Client: The target is an NADH-ubiquinone oxidoreductase complex 1/LYR family protein from leotiomyceta.

Target sequence: MTTPQLRHQVIQIYKELLFLGREYPLGYQFFRERLHRAFASQAHVTDEAKIVDGIRRAEYVKKEIEAL

Starting antibody Fv, numbered sequentially along each chain: VH: EVQLLESGGGLVQPGGSLRLSCAASGFTFSDYDMSWVRQAPGKGLEWVSSIDDGGQSSPYADSVKGRFTISRDNSKNTLYLQMNSLRAEDTAVYYCAREKNDLRLLGWYMDVWGQGTTVTVSS VL: QAVLTQPASLSASPGASASLTCTLRSGIDVGYYAIYWYQQKPGSPPQYLLRYFSDSNKQQGSGVPSRFSGSKDASANAGILLISGLQSEDEADYYCMINNILEDVFGGGTKLTVL

Computed backbone of the complex, before any changes:
């Protein structure tokens, strides 16, 4: 029971993380590859609680990257 | 059934080099990221390095960066760790580990571990 | 300051419960991290036990008994491994781990003694 709004949030945070990863010169390819796999895995997720947890995790990773 | 077997450990003097190998069996090696984790005598676990399933990129712990090189040969189902400029603090049991993805949480964990190979760096 | 702090040792009686803590450094919020747990018996490599993010998002390792479970204590900023119905074979070192996209970080480990 995934709402279109949750799906959009996943896509949005994924794009933001990919953009921020470009500022990460060491390990950028490893970062990008893992992010691509993570995004692909979320395309088929239907459990809303798990989608929300994934968004929470991704938003915190974004804040950690921005604070560097 | 799924097995990882490390080899190549031994006694070496400071400044020396060793190459560790990890033979994988019972699974499709080329589908998995891999890592090395070490444990000094009486101490805890320390992540050393990881390598993606294609061998394209490899992060390292700061303590080994520039001295150690992780690599893999998917045709031989083997993971390697080339260790140069060895120091006494590199003395440890070195474990080979298979990584499993926890992708929804942007996480990874080691689901299969080898038995370890011992590296001793001593005069 | 270490990223993850675990007490060096803990003792508990057979049949009792043990609660092993893994405290994250100030500035790292446990609520946003999956906490991975490993068991290492003497002379053996570590083995994966379980991961806990939330009650709706947790995972038991293959073959790991249900008496092992994970939780979090938000007020202590800690992940918790609970072992109920302690057995002598549960005597081991226990490590917590977190990761980000680039690296894995282990706690220092807790030696659990069952006596």
């Amino acid at each position: 029971m995934t709402t279109p709004q949750l799906r959009h949030q996943v896509i949005q945070i994924y794009k933001e993380l990919l953009f921020l990863g470009r500022e990460y010169p060491l390990g950028y390819q490893f970062f990008r590859e893992r992010l691509h796999r993570a995004f692909a895995s979320q395309a088929h997720v239907t459990d809303e609680a798990k989608i929300v947890d994934g968004i929470r995790r991704a938003e915190y990773v974004k804040k950690e990257i921005e604070a560097l | 059934e799924v097995q990882l077997l490390e080899s190549g450990g031994g006694l070496v003097q400071p400044g020396g080099s060793l190459r560790l190998s990890c033979a994988a069996s019972g699974f499709t090696f080329s589908d998995y990221d891999m890592s090395w984790v070490r444990q000094a005598p009486g101490k805890g676990l320390e992540w050393v390095s990881s390598i993606d399933d294609g061998g394209q990129s490899s992060p390292y712990a700061d303590s080994v960066k520039g001295r150690f090189t992780i690599s893999r040969d998917n045709s031989k189902n083997t993971l390697y760790l080339q260790m140069n400029s060895l120091r006494a603090e590199d003395t440890a049991v070195y474990y080979c580990a298979r990584e499993k993805n926890d992708l929804r949480l942007l996480g990874w964990y080691m689901d299969v571990w080898g038995q370890g190979t011992t590296v001793t760096v001593s005069s | 300051q270490a990223v993850l702090t675990q007490p060096a040792s803990l003792s508990a009686s057979p049949g009792a419960s043990a609660s092993l803590t893994c405290t994250l450094r100030s500035g790292i919020d446990v609520g946003y991290y999956a906490i991975y747990w490993y068991q290492q018996k003497p002379g053996s490599p570590p083995q994966y036990l379980l991961r806990y993010f939330s009650d709706s998002n947790k995972q038991q390792g293959s073959g790991v008994p249900s008496r092992f479970s994970g939780s979090k204590d938000a007020s202590a900023n800690a992940g918790i491994l609970l072992i109920s119905g302690l057995q002598s074979e549960d005597e081991a070192d226990y490590y917590c781990m977190i990761n980000n996209i680039l690296e894995d970080v282990f706690g220092g480990g807790t030696k659990l003694t069952v006596l």

Consultant: All structures and outcomes here come from comparing computed predictions, not from measurements.

Client: Is heavy chain (HC) D52S better, worse or the same as the start for binding?

Consultant: Predicted better, so it becomes the running best. HC Ser52 rests against target Phe30 as the aspartate did, and a small neutral side chain may suit that ring better than a charge. On the light chain (LC), Ile101 gains target Tyr28 and Ile65, while LC Leu102 trades target Phe31 for Tyr28.

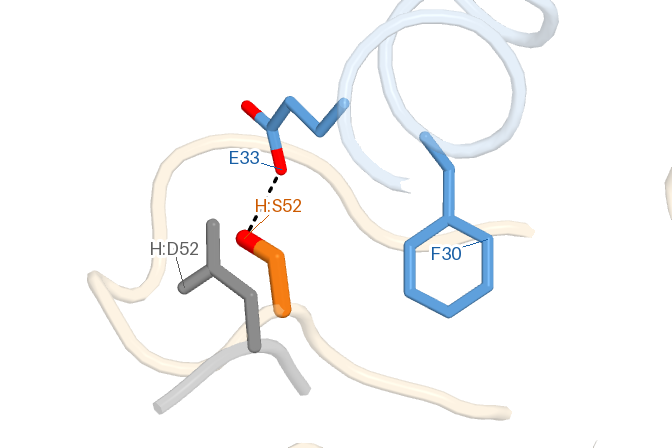
HC D52S near target Phe30 and Glu33, with the old side chain gray, the new one orange and target residues blue. Each close-up shows one of several predicted models, with close polar atoms joined by dashes; the text counts only contacts that most of the models share.

Client: Would HC S52Y + HC N101T + LC S54G strengthen the grip?

Consultant: No, the predicted grip is far weaker. Previously HC Ser52 met target Phe30, HC Asn101 grazed target Arg34 and Arg37, and LC Ser54 hydrogen-bonded to target Asp53. This candidate cannot be placed reliably, so contacts cannot show which mutation is responsible.

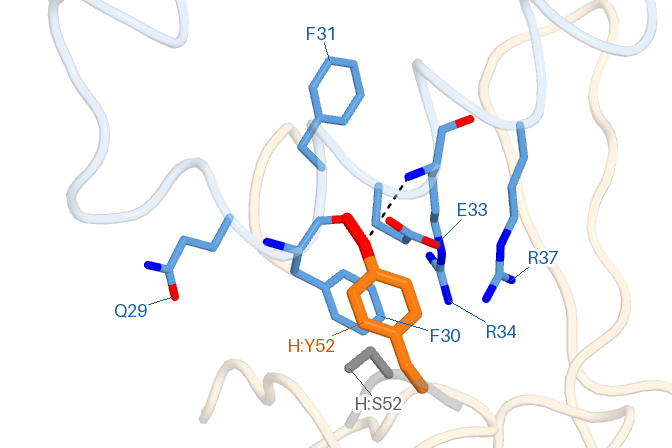
HC S52Y near target Phe30, Glu33 and Arg34.

Client: Evaluate HC P59Y: better binder, worse binder, or equivalent?

Consultant: A far worse binder, as modelled. HC Pro59 lies against target Phe30, and with tyrosine there is no dependable binding arrangement. The large ring may not fit there, though that is an inference.

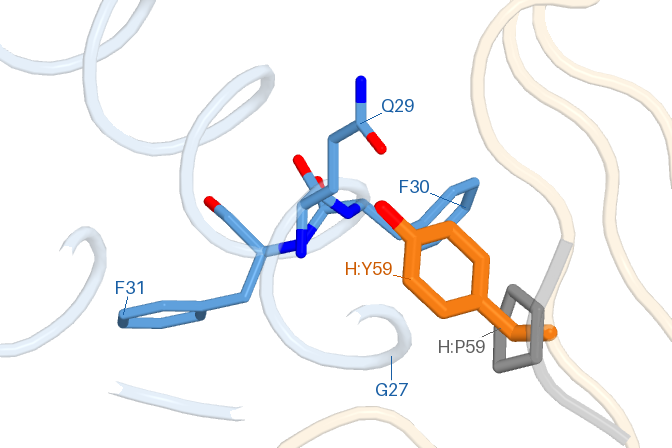
HC P59Y laid onto the earlier design's pose, near target Gln29, Phe30 and Phe31.

Client: How does HC L105W change affinity?

Consultant: It is predicted to lower it sharply. HC Leu105, in CDR-H3, leans on target Asp53 and makes a backbone hydrogen bond to target Arg57. Tryptophan leaves the docking uncertain, perhaps because its bulk keeps the loop from seating.

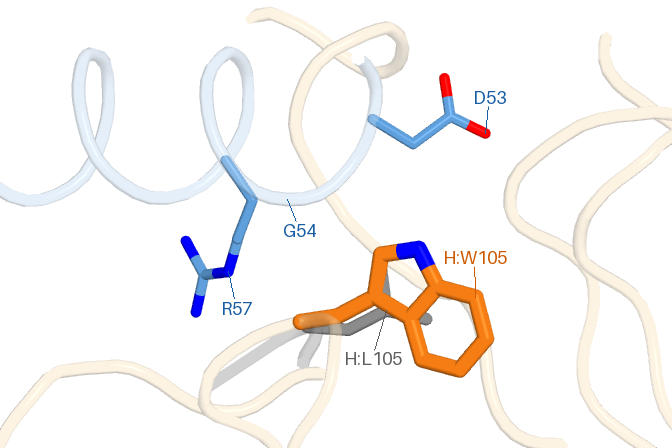
HC L105W near target Asp53, Gly54 and Arg57.

Client: With HC L106V, does the binder become more or less sticky?

Consultant: Less sticky, by prediction. HC Leu106 reaches a hydrophobic patch of target Tyr14, Leu35, Ala58 and Val61. Valine keeps Leu35 but otherwise shifts to target Phe31 and Arg57. Being shorter and branched nearer the backbone, it probably fills the patch less well.

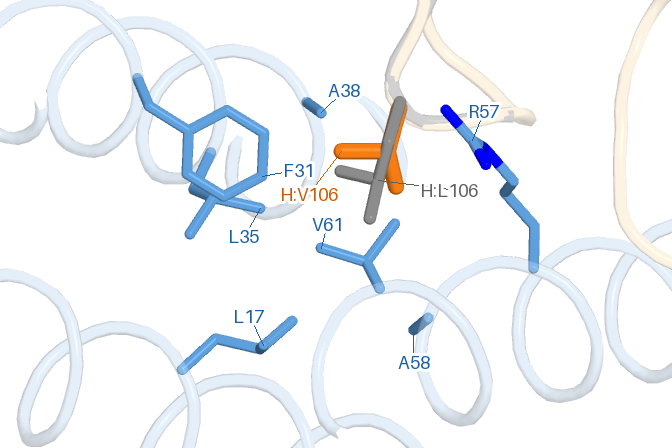
HC L106V among target Phe31, Leu35, Arg57, Ala58 and Val61.

Client: Is HC W108Q + LC G31I + LC S54Y an upgrade over the running best?

Consultant: No, it is a predicted downgrade. HC Gln108 keeps tryptophan's contact with target Arg34 and adds a hydrogen bond. However, LC Ile31 loses glycine's backbone bond to target Arg56, and LC Tyr54 exchanges serine's bond to target Asp53 for contact with that Arg56. HC Ser57 and Pro59 also leave target Phe30. The losses may outweigh the gains, but no single mutation can be blamed.

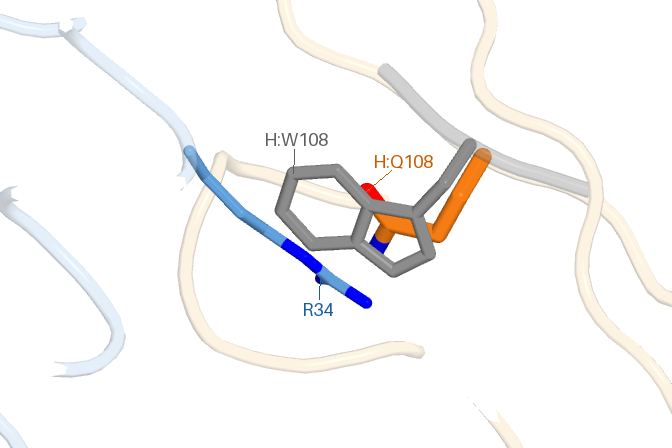
HC W108Q beside target Arg34.

Client: Is HC P59I + HC R104G + LC S54H better, worse or the same for binding?

Consultant: Predicted better, and all three carry forward into the running best. HC Ile59 keeps proline's contact with target Phe30. HC Gly104 gives up arginine's contact with target Val45, but removes a positive charge that started near target Lys50. LC His54 retains the hydrogen bond to target Asp53 and adds packing, while LC Asn57 gains a bond to the same aspartate. Closer packing or reduced repulsion could explain the gain, but their shares are unknown.

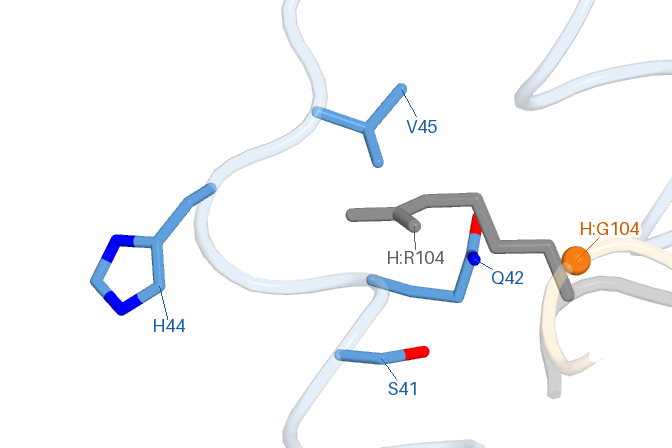
HC R104G near target Ser41, Gln42 and Val45.

Client: Would LC D29S strengthen the hold on the target?

Consultant: No, predicted binding stays roughly where it was, and the running best keeps aspartate. Both residues touch target Tyr60 and bond to it through the backbone, which may explain the tolerance. LC Gly27 loses its own backbone bond to that tyrosine at little apparent cost.

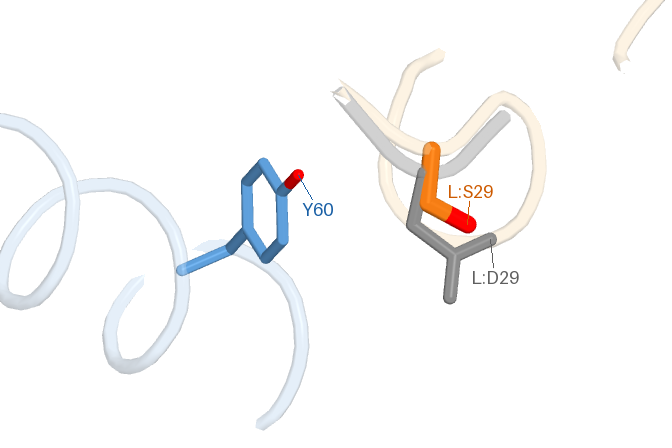
LC D29S beside target Tyr60.

Client: Evaluate HC L103E + HC W108F + LC D29S: better, worse or equivalent?

Consultant: A worse binder in the predictions. HC Leu103 lies along target Arg37, Ala38 and Ser41, whereas glutamate only brushes Ser41. HC Phe108 keeps target Arg34 and adds Arg37, and LC Ser29 retains just the backbone bond to target Tyr60. This candidate alone cannot separate their effects.

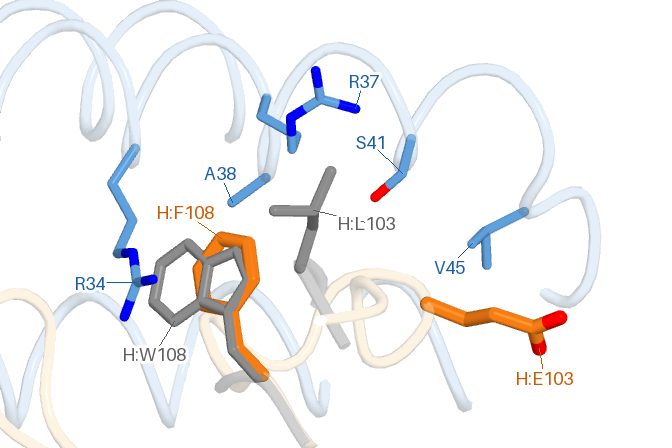
HC L103E + HC W108F near target Arg34, Arg37 and Ser41, with the old binder laid onto the new pose.

Client: How does HC W108F alone change affinity?

Consultant: It is expected to lower it. Both rings sit against target Arg34, and HC Ser52 even gains a hydrogen bond to target Glu33, so the contacts do not explain the drop. Tryptophan's broader, electron-rich ring may be the better partner for arginine's positive charge.

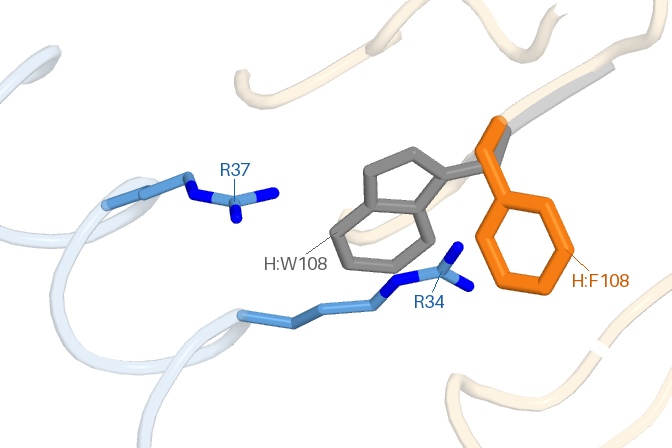
HC W108F near target Arg34 and Arg37.

Client: With HC G104R + HC L105T + LC H54S, is the binder more or less sticky?

Consultant: Far less sticky, as computed, with no trustworthy placement. In the running best, HC Gly104 skims target Gln42 and Gly54, while HC Leu105 and LC His54 both engage target Asp53. Two mutations restore residues that allowed docking earlier, so suspicion falls on the shorter, polar HC Thr105, although it is not isolated.

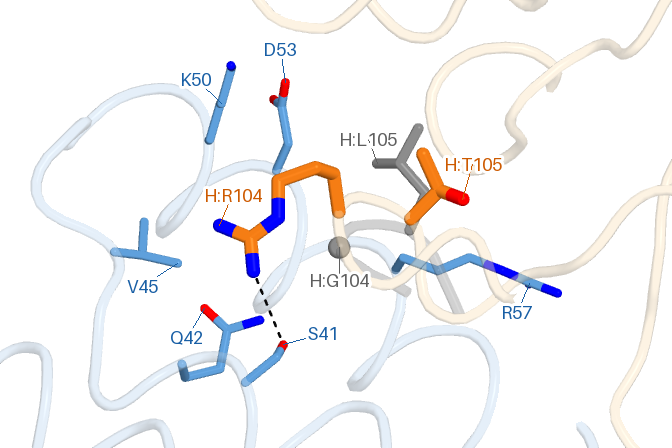
HC G104R + HC L105T near target Val45, Lys50, Asp53 and Arg57.

Client: Is HC L103Y + HC L105Q + LC N99D an upgrade?

Consultant: No, it is a large predicted downgrade. HC Tyr103 keeps target Ser41 but loses Arg37 and Ala38, and HC Gln105 loses leucine's packing against target Asp53. The backbone bonds from HC 105 and LC 99 to target Arg57 survive. Lost packing is a plausible cause, though the new charge on LC Asp99 could also matter.

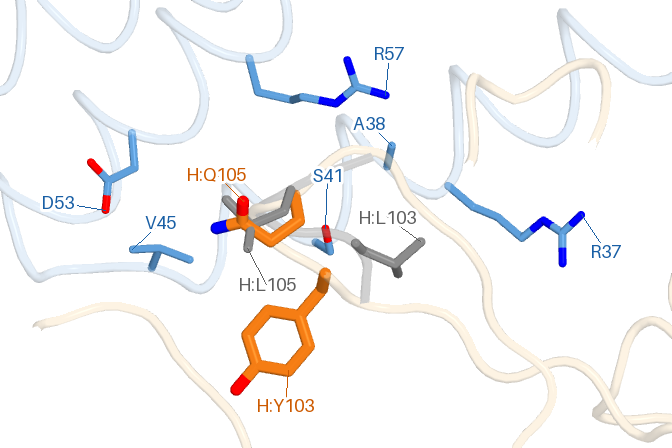
HC L103Y + HC L105Q near target Arg37, Ser41, Asp53 and Arg57.

Client: Is HC D33H better, worse or the same as the running best?

Consultant: Predicted worse. HC Asp33, in CDR-H1, forms salt bridges with target Arg34 and Arg37. Histidine instead nestles against target Phe30 and Arg34, which probably cannot replace a negative charge facing those arginines.

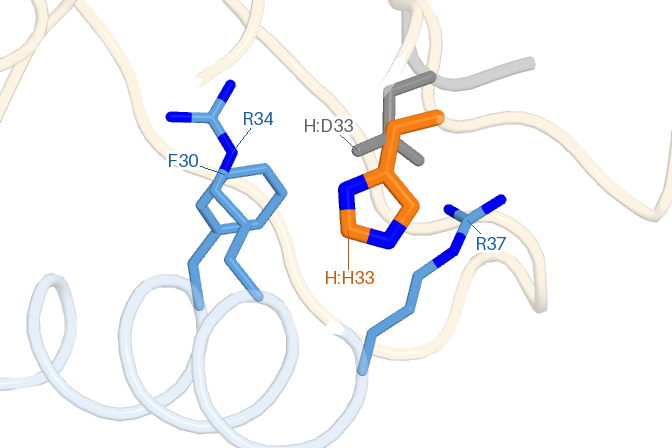
HC D33H near target Phe30, Arg34 and Arg37.

Client: Would HC S57I strengthen the grip?

Consultant: No, the modelled grip weakens greatly. Isoleucine preserves serine's contacts with target Gln29 and Phe30, but replaces its hydrogen bond to target Glu33 with nonpolar contact. HC Gln56 loses its bond to that glutamate too. Covering a carboxylate while removing its partners is likely costly.

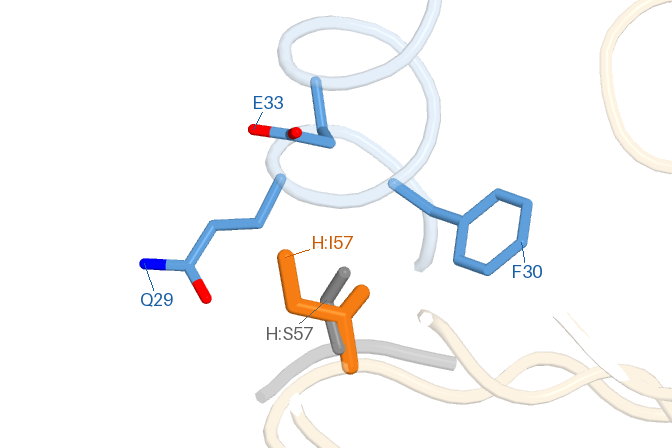
HC S57I near target Gln29, Phe30 and Glu33.

Client: Evaluate HC L103E alone: better, worse or equivalent?

Consultant: A better binder by prediction, and the new running best. Glutamate keeps only target Ser41 from leucine's contacts, but HC Asn101 gains a hydrogen bond to that serine, HC Trp108 reaches target Ala38, and HC Ser52 replaces HC Gln56 in bonding to target Glu33. A negative charge may also suit the surroundings of target Arg37. The earlier combination containing this mutation therefore probably suffered from HC W108F.

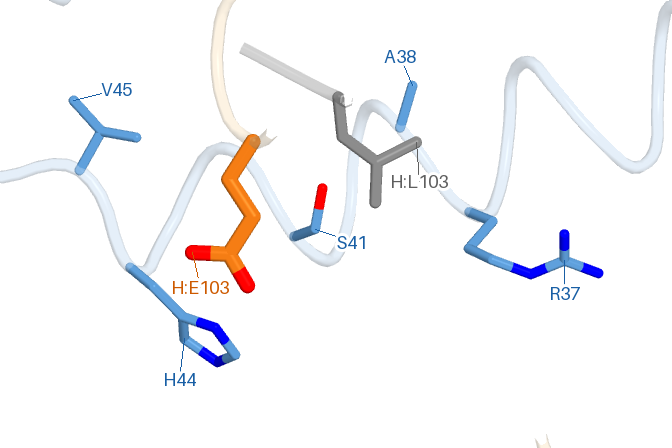
HC L103E near target Arg37, Ala38 and Ser41.

Client: How does HC L106I + LC G27E + LC I101V change affinity?

Consultant: Predicted affinity falls. HC Ile106 keeps target Ala58 and Val61, adding Tyr14, Leu35 and a backbone bond to Arg57. LC Glu27 makes a backbone bond to target Tyr60, which glycine only grazed. LC Val101 keeps target Phe31 but trades Arg34 for Glu64 and Ile65. Meanwhile HC Asn101 loses target Ser41, HC Trp108 loses target Ala38, and LC Leu102 loses target Phe31. These mixed changes do not clearly explain the result.

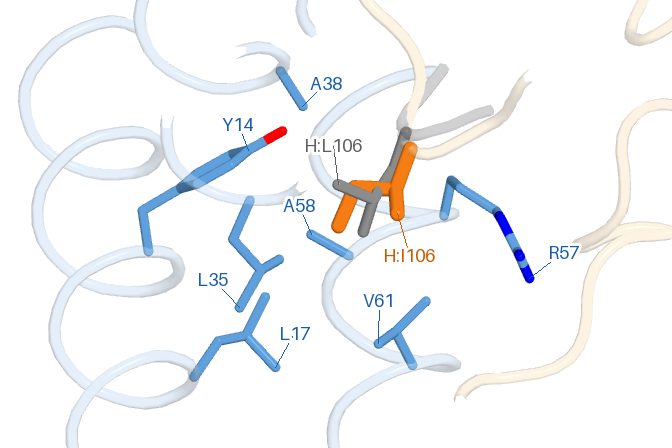
HC L106I among target Tyr14, Leu35, Ala58 and Val61.

Client: Which candidate is best overall?

Consultant: The one carrying HC D52S + HC P59I + HC L103E + HC R104G + LC S54H. It is predicted to bind far better than the start, with a confidently modelled interface.

Its sequence: VH: EVQLLESGGGLVQPGGSLRLSCAASGFTFSDYDMSWVRQAPGKGLEWVSSISDGGQSSIYADSVKGRFTISRDNSKNTLYLQMNSLRAEDTAVYYCAREKNDEGLLGWYMDVWGQGTTVTVSS VL: QAVLTQPASLSASPGASASLTCTLRSGIDVGYYAIYWYQQKPGSPPQYLLRYFHDSNKQQGSGVPSRFSGSKDASANAGILLISGLQSEDEADYYCMINNILEDVFGGGTKLTVL

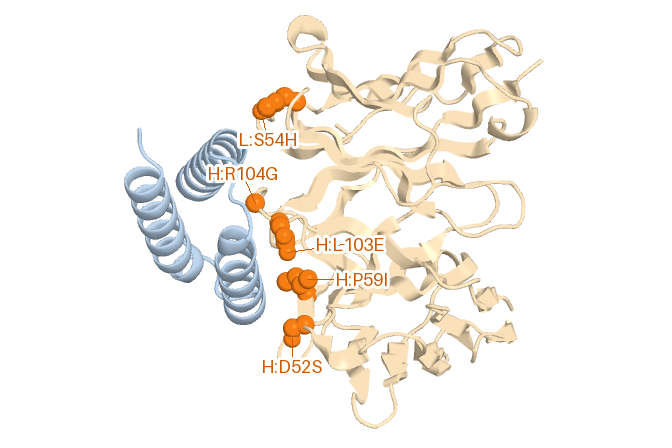
The whole final complex, with the target pale blue, the binder pale orange and side chains that differ from the start as orange spheres.

Client: What does this target want from a binder?

Consultant: At target Arg34 and Arg37, the predictions favor acidic partners, namely HC Asp33, Asp53 and Glu99, plus the broad ring of HC Trp108. Nearby, by target Ser41, they prefer glutamate to leucine at HC 103. Around target Phe30 and Glu33, they favor small hydrogen-bonding serines at HC 52 and 57.

Leucine is preferred at HC 105, against target Asp53, and at HC 106, against target Ala58 and Val61. HC Ile59, HC Gly104 and LC His54 are favored as a set. LC Tyr32 and Tyr33 cover target Arg56, Arg57 and Tyr60, though no candidate varies them.

The predictions argue against tyrosine at HC 59, tryptophan at HC 105, valine at HC 106, a smaller ring at HC 108, removing the charge at HC 33, and a hydrophobic HC 57 facing target Glu33.